Interviewer: The target is a 2Fe-2S ferredoxin from Brucellaceae: MSDAWRSYAGAPENGTVICASSDISDGCTKCLVLRADGKEFPLLLIRRDGILRGFVNACPHQYLPLNYRSDAILSTDGARLLCTAHDATFDVESGKCLSAGLDGLDAVPVADDENGNVVIRERQ

The starting nanobody is: EVQLVESGGGLVQPGRSLTLSCAASGFIYHPNVMGWYRQAPGKQRELVAAIPQHANSYADSVKGRFTISRDNAKNSIYLQMNSLRPEDTALYYCAAFKYLTMILYWGQGTQVTVSS

The predicted pose of the binder on its target:
Amino acid sequence: MSDAWRSYAGAPENGTVICASSDISDGCTKCLVLRADGKEFPLLLIRRDGILRGFVNACPHQYLPLNYRSDAILSTDGARLLCTAHDATFDVESGKCLSAGLDGLDAVPVADDENGNVVIRERQ
Amino acid sequence: EVQLVESGGGLVQPGRSLTLSCAASGFIYHPNVMGWYRQAPGKQRELVAAIPQHANSYADSVKGRFTISRDNAKNSIYLQMNSLRPEDTALYYCAAFKYLTMILYWGQGTQVTVSS
Repeated sequence: MSDAWRSYAGAPENGTVICASSDISDGCTKCLVLRADGKEFPLLLIRRDGILRGFVNACPHQYLPLNYRSDAILSTDGARLLCTAHDATFDVESGKCLSAGLDGLDAVPVADDENGNVVIRERQ
Repeated sequence: EVQLVESGGGLVQPGRSLTLSCAASGFIYHPNVMGWYRQAPGKQRELVAAIPQHANSYADSVKGRFTISRDNAKNSIYLQMNSLRPEDTALYYCAAFKYLTMILYWGQGTQVTVSS
């Protein structure tokens, strides 16, 4: 798994509580800005088919958030994330760019914990 | 007030180097994403380099020649431009994205002219 998300200045520490698990329903996205140590970290959460995934909310074209113009960033079938600043699309499962030969979104390791929270959870 | 102040532009001969600097001030929370963009006459503004760095942080036309870096203590970014070409002639802008407010901030730009 790529560690690119850690190169972002505001990248949160392992175990950081992000939000309640109930704040992100199946088939929905949630865009958040985490703040620590005077820095911002743009996070995108998505739940699909019961699986929670996270990405850095920065489109690799100009590093604008996917929801720059609108929160309507999910395709009708729920399989693709849409950049509203440009017409790039990304696979929900992998973050891979589908509309161009560019790099995809940077994945962020997230999980639901036992206390009903979404947390940063690195493997191990 | 948020300000981005570029410096280091100028007129140089092909093959030479320049370093651009951008100092950011007035941010309550420092932007996570900053970058250099350029606009050549008759062309649209394009991304040159962005930080944090990863595989597509550089425009293809500058890969291997330009390097972006950041000094968090000074809240500044830099663009080292080596092996300059006439095609690099453009107005170079520093940009920062403030995610909390969804505002993209731009500097005033610094001119780089590469003249054969």

Designer: All structures and outcomes here are computed rather than measured, with each effect judged by comparing predicted interfaces.

Interviewer: Numbering sequentially along each chain, what does the binder mutation Tyr99 to Val do in CDR3?

Designer: The model finds it less likely to bind than the start. A large aromatic side chain becomes a small branched one, but neither design is placed reliably on the target, so I can't name a lost contact.

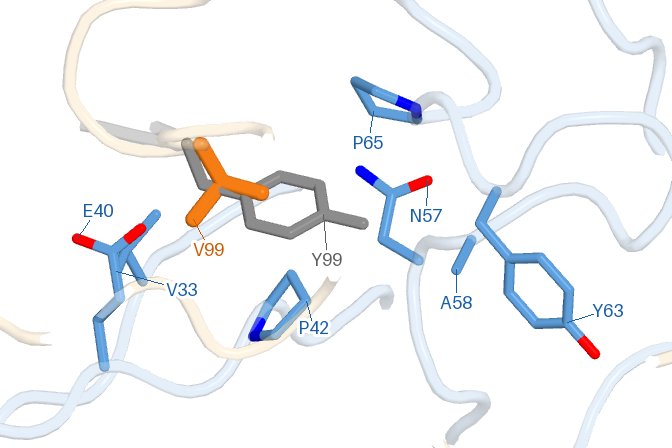
Binder Tyr99 (gray) to Val (orange), with target residues in blue, including Pro42, Tyr63 and Pro65. Only one of the repeated predictions is pictured each time, with dashes for its possible hydrogen bonds; a bond that most other predictions lack is treated as absent in the text.

Interviewer: What about Asn56 to Arg in CDR2, with Met102 to Ile in CDR3?

Designer: Binding is predicted to be less likely. The pair adds positive charge and replaces a flexible hydrophobic side chain with a branched one, without settling the pose.

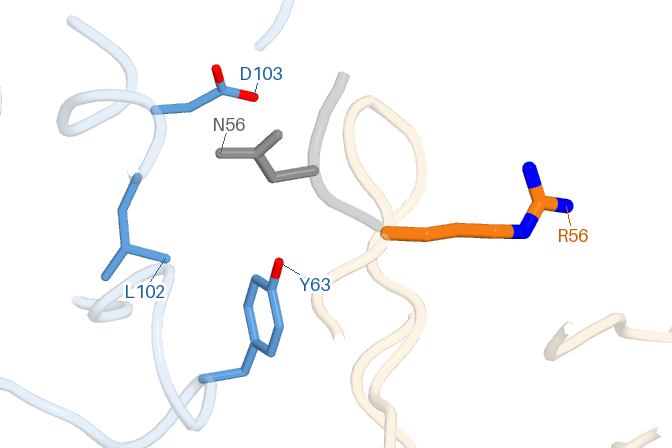
Asn56 to Arg, with target Tyr63, Leu102 and Asp103.

Interviewer: And Tyr29 to Val in CDR1, with Tyr99 to Phe?

Designer: By the model, this is about as likely to bind as the start, which stays. Position 29 loses its ring and position 99 only its hydroxyl, and the placement remains uncertain.

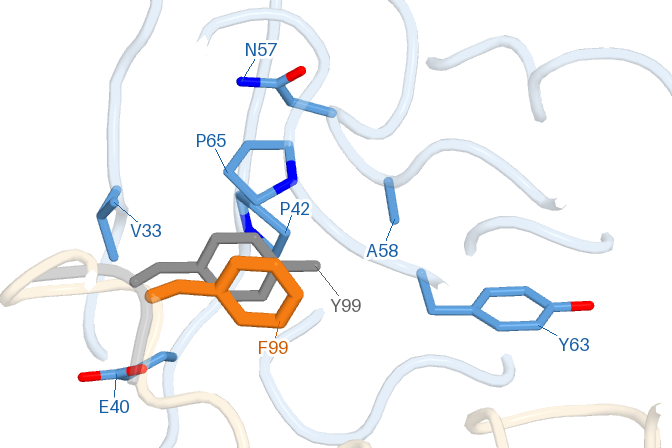
Tyr99 to Phe, with target Pro42, Tyr63 and Pro65.

Interviewer: His30 to Lys, in CDR1?

Designer: That lowers the predicted chance of binding. A mostly neutral ring becomes a flexible, charged chain, though no dependable contacts explain the drop.

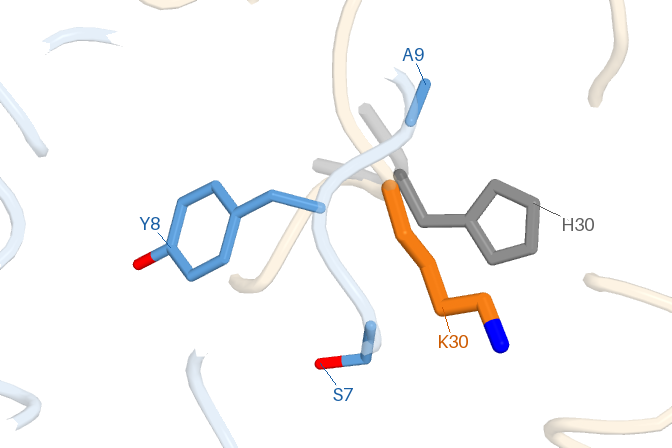
His30 to Lys by target Ser7, Tyr8 and Ala9, with the old binder overlaid on the new pose.

Interviewer: Suppose CDR3 takes both Lys98 to Phe and Tyr99 to Phe.

Designer: The modelled likelihood of binding is essentially unchanged. The loop is more hydrophobic but finds no definite seat, and neither mutation is kept.

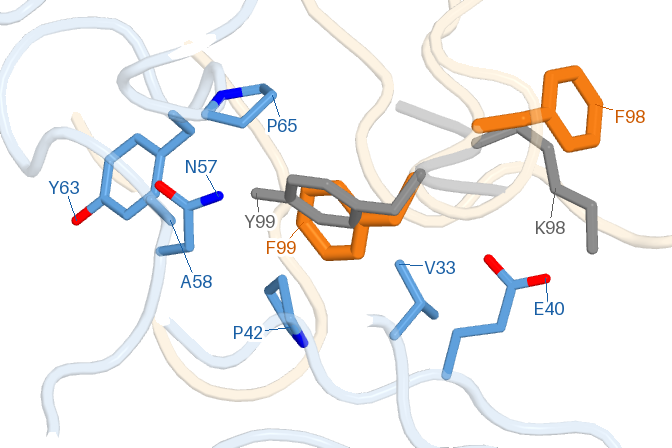
Lys98 to Phe and Tyr99 to Phe, with target Glu40, Tyr63 and Pro65.

Interviewer: How does Ser57 to Ile fare in CDR2?

Designer: It is less likely to bind, by the model. A small hydrogen-bonding side chain gives way to hydrophobic bulk, and either aspect could matter.

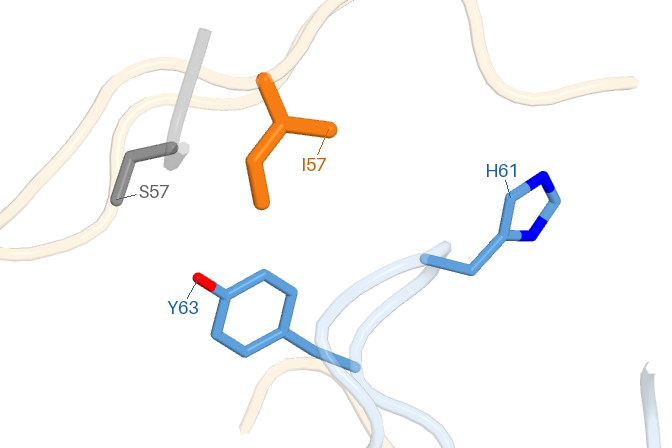
Ser57 to Ile, with target His61 and Tyr63.

Interviewer: And His54 to Asp, in the same loop?

Designer: The model rates binding less likely. CDR2 gains a negative charge, but what that charge faces is unclear.

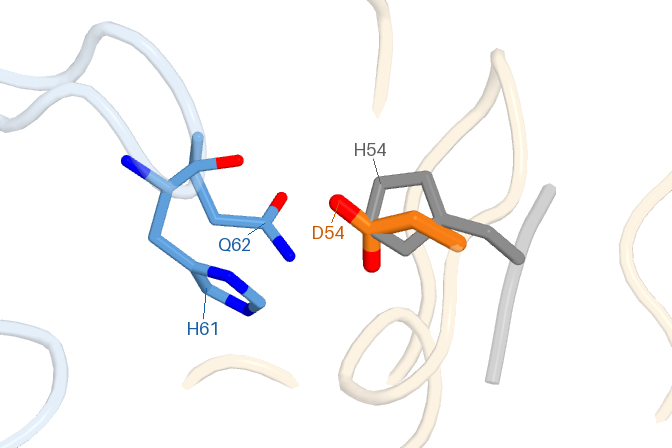
His54 to Asp by target His61 and Gln62, with the old binder overlaid.

Interviewer: What of Tyr99 to Phe with Leu104 to Gly, both in CDR3?

Designer: Predicted binding becomes less likely. Phe99 also appears in variants that hold level, so I suspect the glycine, which may loosen the loop, but it isn't tested alone.

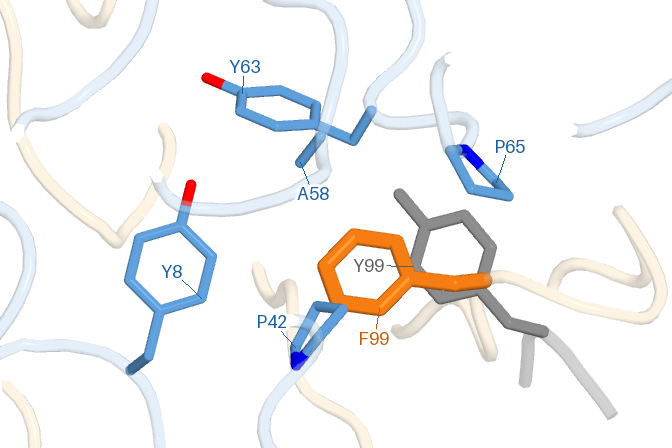
Tyr99 to Phe by target Tyr8, Tyr63 and Pro65, with the old binder overlaid.

Interviewer: Ala55 to Arg in CDR2, with Tyr99 to Asp?

Designer: This variant comes out less likely to bind in the prediction. It adds two charges and removes a ring, with no trustworthy pose to separate those effects.

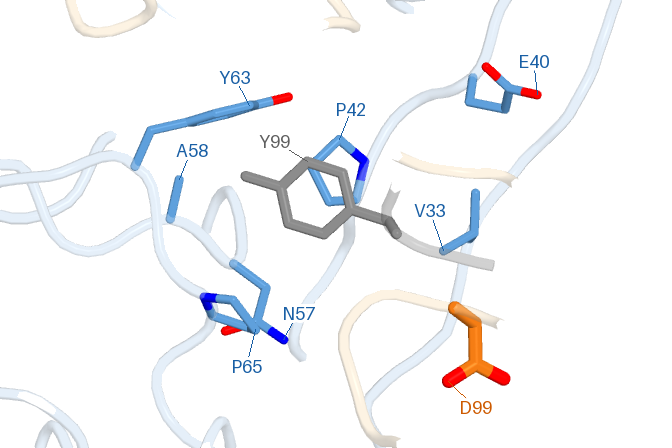
Tyr99 to Asp, with target Glu40, Pro42 and Tyr63.

Interviewer: What happens with Tyr29 to Phe and Asn32 to Tyr?

Designer: The computed chance of binding falls. CDR1 becomes more aromatic, yet the binder still has no well-defined position.

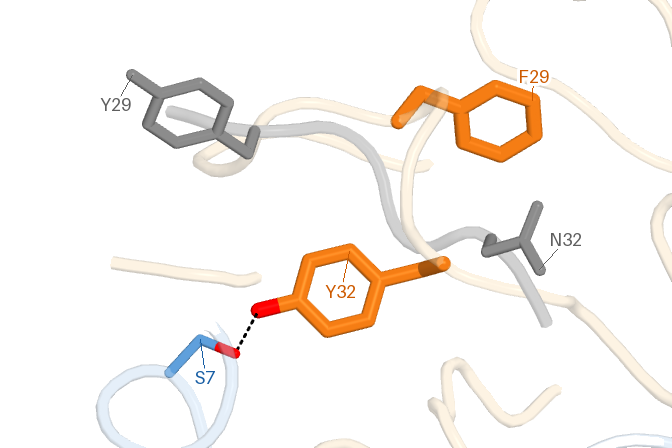
Tyr29 to Phe and Asn32 to Tyr by target Ser7, with the old binder overlaid.

Interviewer: And Pro52 to Glu with Ser57 to Tyr, in CDR2?

Designer: The model considers it less likely to bind. The loop loses proline's constraint and gains charge and bulk, but its contacts are unresolved.

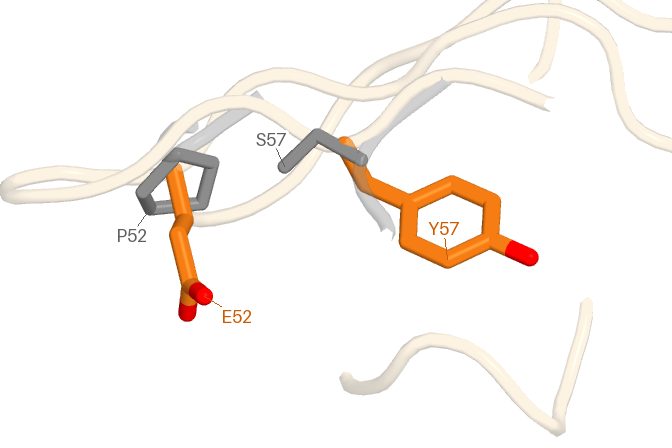
Pro52 to Glu and Ser57 to Tyr, with the old binder overlaid and no target residue near enough to draw.

Interviewer: Pro52 to Ile, with Leu100 to Lys in CDR3?

Designer: Binding is less likely, according to the model. CDR2 gains a branched side chain and CDR3 a charge, with no credible pose to explain the result. The start remains the best design so far.

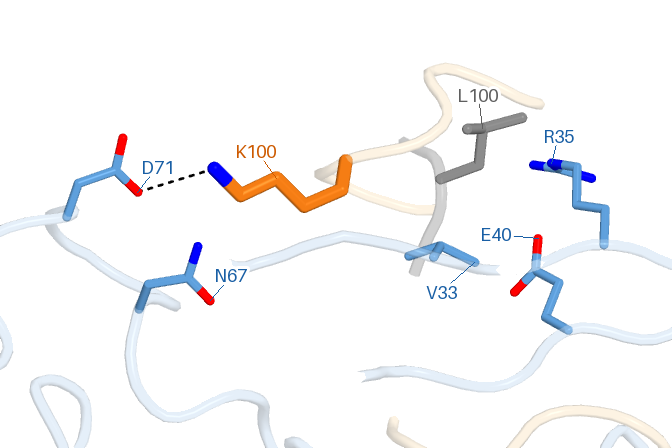
Leu100 to Lys, with target Val33, Arg35 and Glu40.

Interviewer: What about Pro52 to Tyr with Lys98 to Phe?

Designer: It is far more likely to bind, by the model, and becomes the best design so far. The pose is now well defined, with binder Tyr52 resting against target Tyr8, Ala58 and Tyr63, a patch whose rings and methyl group suit an aromatic partner.

Binder Phe98 has no consistent target contact and brings no gain when paired with Phe99. That points toward Tyr52, but the mutations arrive together, and Phe98 could help shape CDR3. Both carry forward.

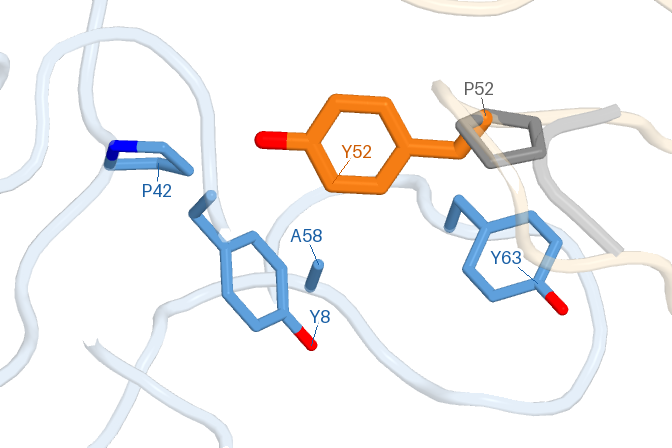
Pro52 to Tyr by target Tyr8, Ala58 and Tyr63, with the old binder overlaid.

Interviewer: From there, Asn32 to Pro in CDR1 and Phe97 to Met in CDR3?

Designer: The model makes binding far less likely. Beforehand, binder Asn32 hydrogen-bonds to target Glu40, and binder Phe97 lies against target Leu64, Pro65 and Tyr68. Afterward, the pose is uncertain. Proline cannot donate that bond and methionine lacks a flat ring, so either could be responsible.

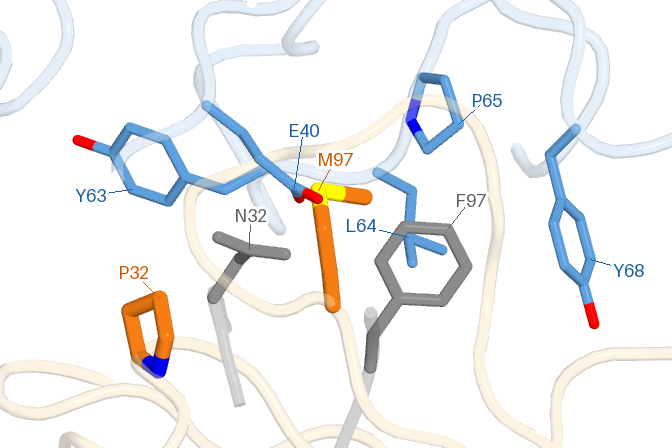
Asn32 to Pro and Phe97 to Met, with target Glu40, Leu64, Pro65 and Tyr68.

Interviewer: How about Ala55 to Lys, in CDR2?

Designer: This is more likely to bind, by the model, and is now the best design so far. Alanine touches only target Tyr63. Lysine keeps that contact, reaches target Tyr8 and forms a salt bridge with target Asp106. Its shape probably helps, offering a hydrocarbon stem to the rings and a positive tip to the acid. Next door, binder His54 gains packing and a hydrogen bond with target Ser7.

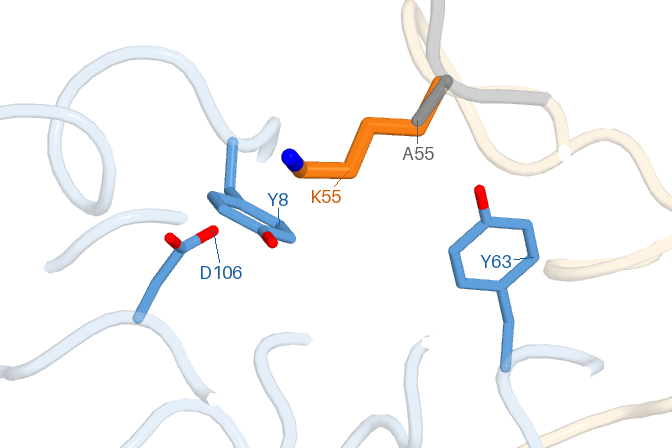
Ala55 to Lys, with target Tyr8, Tyr63 and Asp106.

Interviewer: Asn56 to Tyr, together with Phe97 to Pro?

Designer: The predicted chance of binding drops sharply. Binder Asn56 has a backbone hydrogen bond to target Tyr63, and binder Phe97 covers target Leu64, Pro65 and Tyr68, whereas the variant has no reliable placement. Proline removes the ring and may distort CDR3, while tyrosine may crowd CDR2.

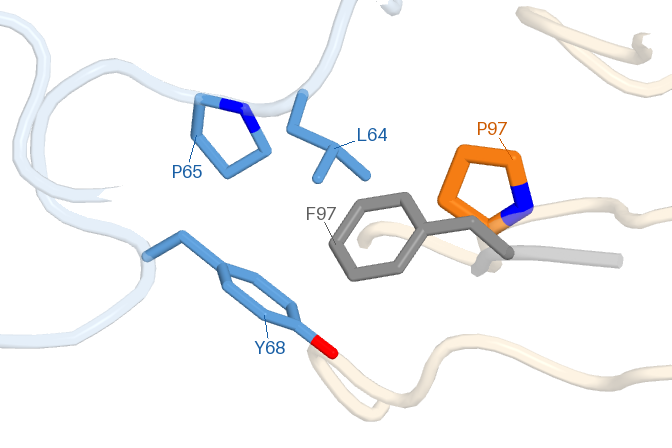
Phe97 to Pro, with target Leu64, Pro65 and Tyr68.

Interviewer: And Gln53 to Ala with Asn56 to Thr, in CDR2?

Designer: That pair is less likely to bind in the model. Binder Gln53 lies along target Tyr8 and Ala9 and hydrogen-bonds to the Ala9 backbone. Alanine, short and nonpolar, only grazes target Ser7 and Tyr8. Binder Thr56 keeps the backbone bond to target Tyr63.

Elsewhere, binder Asn32, Ser57 and Leu104 respectively lose a hydrogen bond to target Glu40, a backbone bond to Tyr63 and packing with Tyr68. Binder Tyr29 picks up target Gly38 and Glu40, apparently without making up the loss.

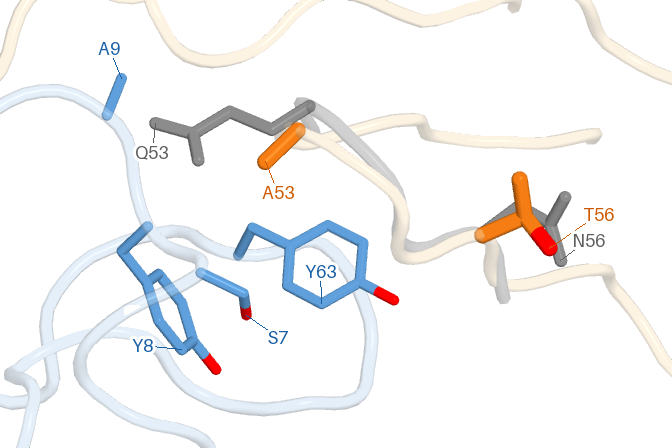
Gln53 to Ala and Asn56 to Thr, with target Ser7, Tyr8, Ala9 and Tyr63.

Interviewer: What do Tyr52 to Asp and Phe97 to Asn do?

Designer: They leave the design far less likely to bind, by the model. The rings facing the target's Tyr8, Ala58 and Tyr63 patch and its Leu64, Pro65 and Tyr68 patch both go, as does the defined pose. Small polar groups probably cover these surfaces poorly, though I can't divide the blame.

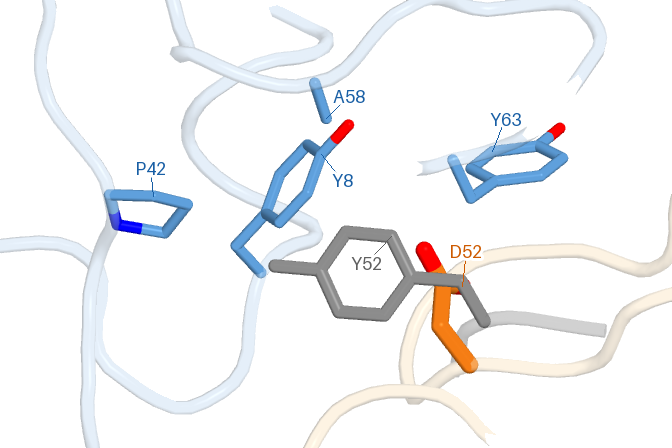
Tyr52 to Asp, with target Tyr8, Ala58 and Tyr63.

Interviewer: And Asn56 to Ser with Phe97 to Thr?

Designer: Binding is predicted to be far less likely. Binder Ser56 retains the backbone bond to target Tyr63, but Thr97 merely brushes target Leu64, losing Pro65 and Tyr68. Binder Tyr29 newly touches target Gly38, and binder Tyr99 and Leu100 gain backbone bonds to target Glu40.

The missing ring is a plausible cause. However, binder Asn32, Ser57 and Leu104 lose the same contacts as in the Thr56 variant, so replacing Asn56 may also matter.

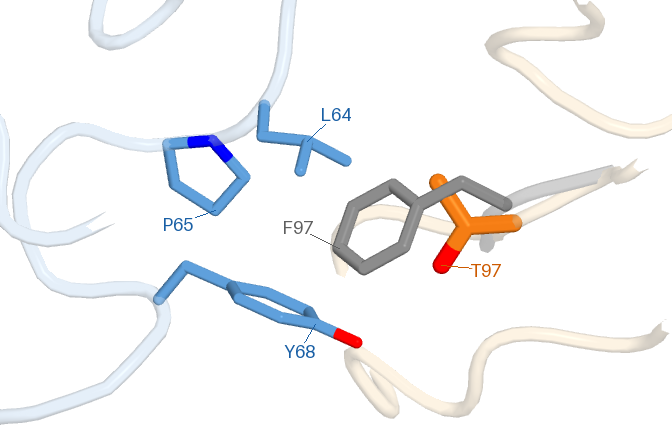
Phe97 to Thr, with target Leu64, Pro65 and Tyr68.

Interviewer: Which design is best overall?

Designer: The one carrying Pro52 to Tyr, Ala55 to Lys and Lys98 to Phe, which the model finds far more likely to bind than the start: EVQLVESGGGLVQPGRSLTLSCAASGFIYHPNVMGWYRQAPGKQRELVAAIYQHKNSYADSVKGRFTISRDNAKNSIYLQMNSLRPEDTALYYCAAFFYLTMILYWGQGTQVTVSS

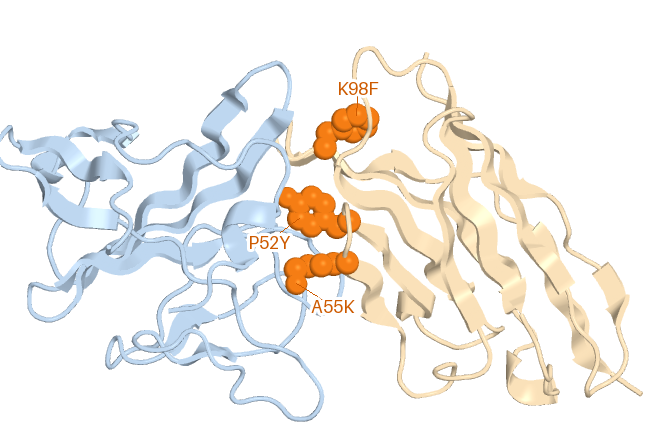
The final complex, with the target pale blue, the binder pale orange and the mutated side chains as orange spheres.

Interviewer: So what does this target want from a binder?

Designer: The predictions favor an aromatic side chain at binder position 52 against target Tyr8 and Tyr63, supported only in combination with Phe98. They also favor a long positive side chain at 55 reaching target Asp106, and a ring at 97 over target Leu64, Pro65 and Tyr68.

Around these, binder Asn32, Gln53, His54, Asn56 and Ser57 supply hydrogen bonds. Binder Tyr99, Met102 and Leu104 extend the packing around target Pro65 and Tyr68, while framework Tyr37 and Leu47 meet target Gln62.

The predictions argue against giving up the rings at 52 and 97, shortening Gln53, putting proline at 32 or replacing Asn56, though each warning rests on paired mutations.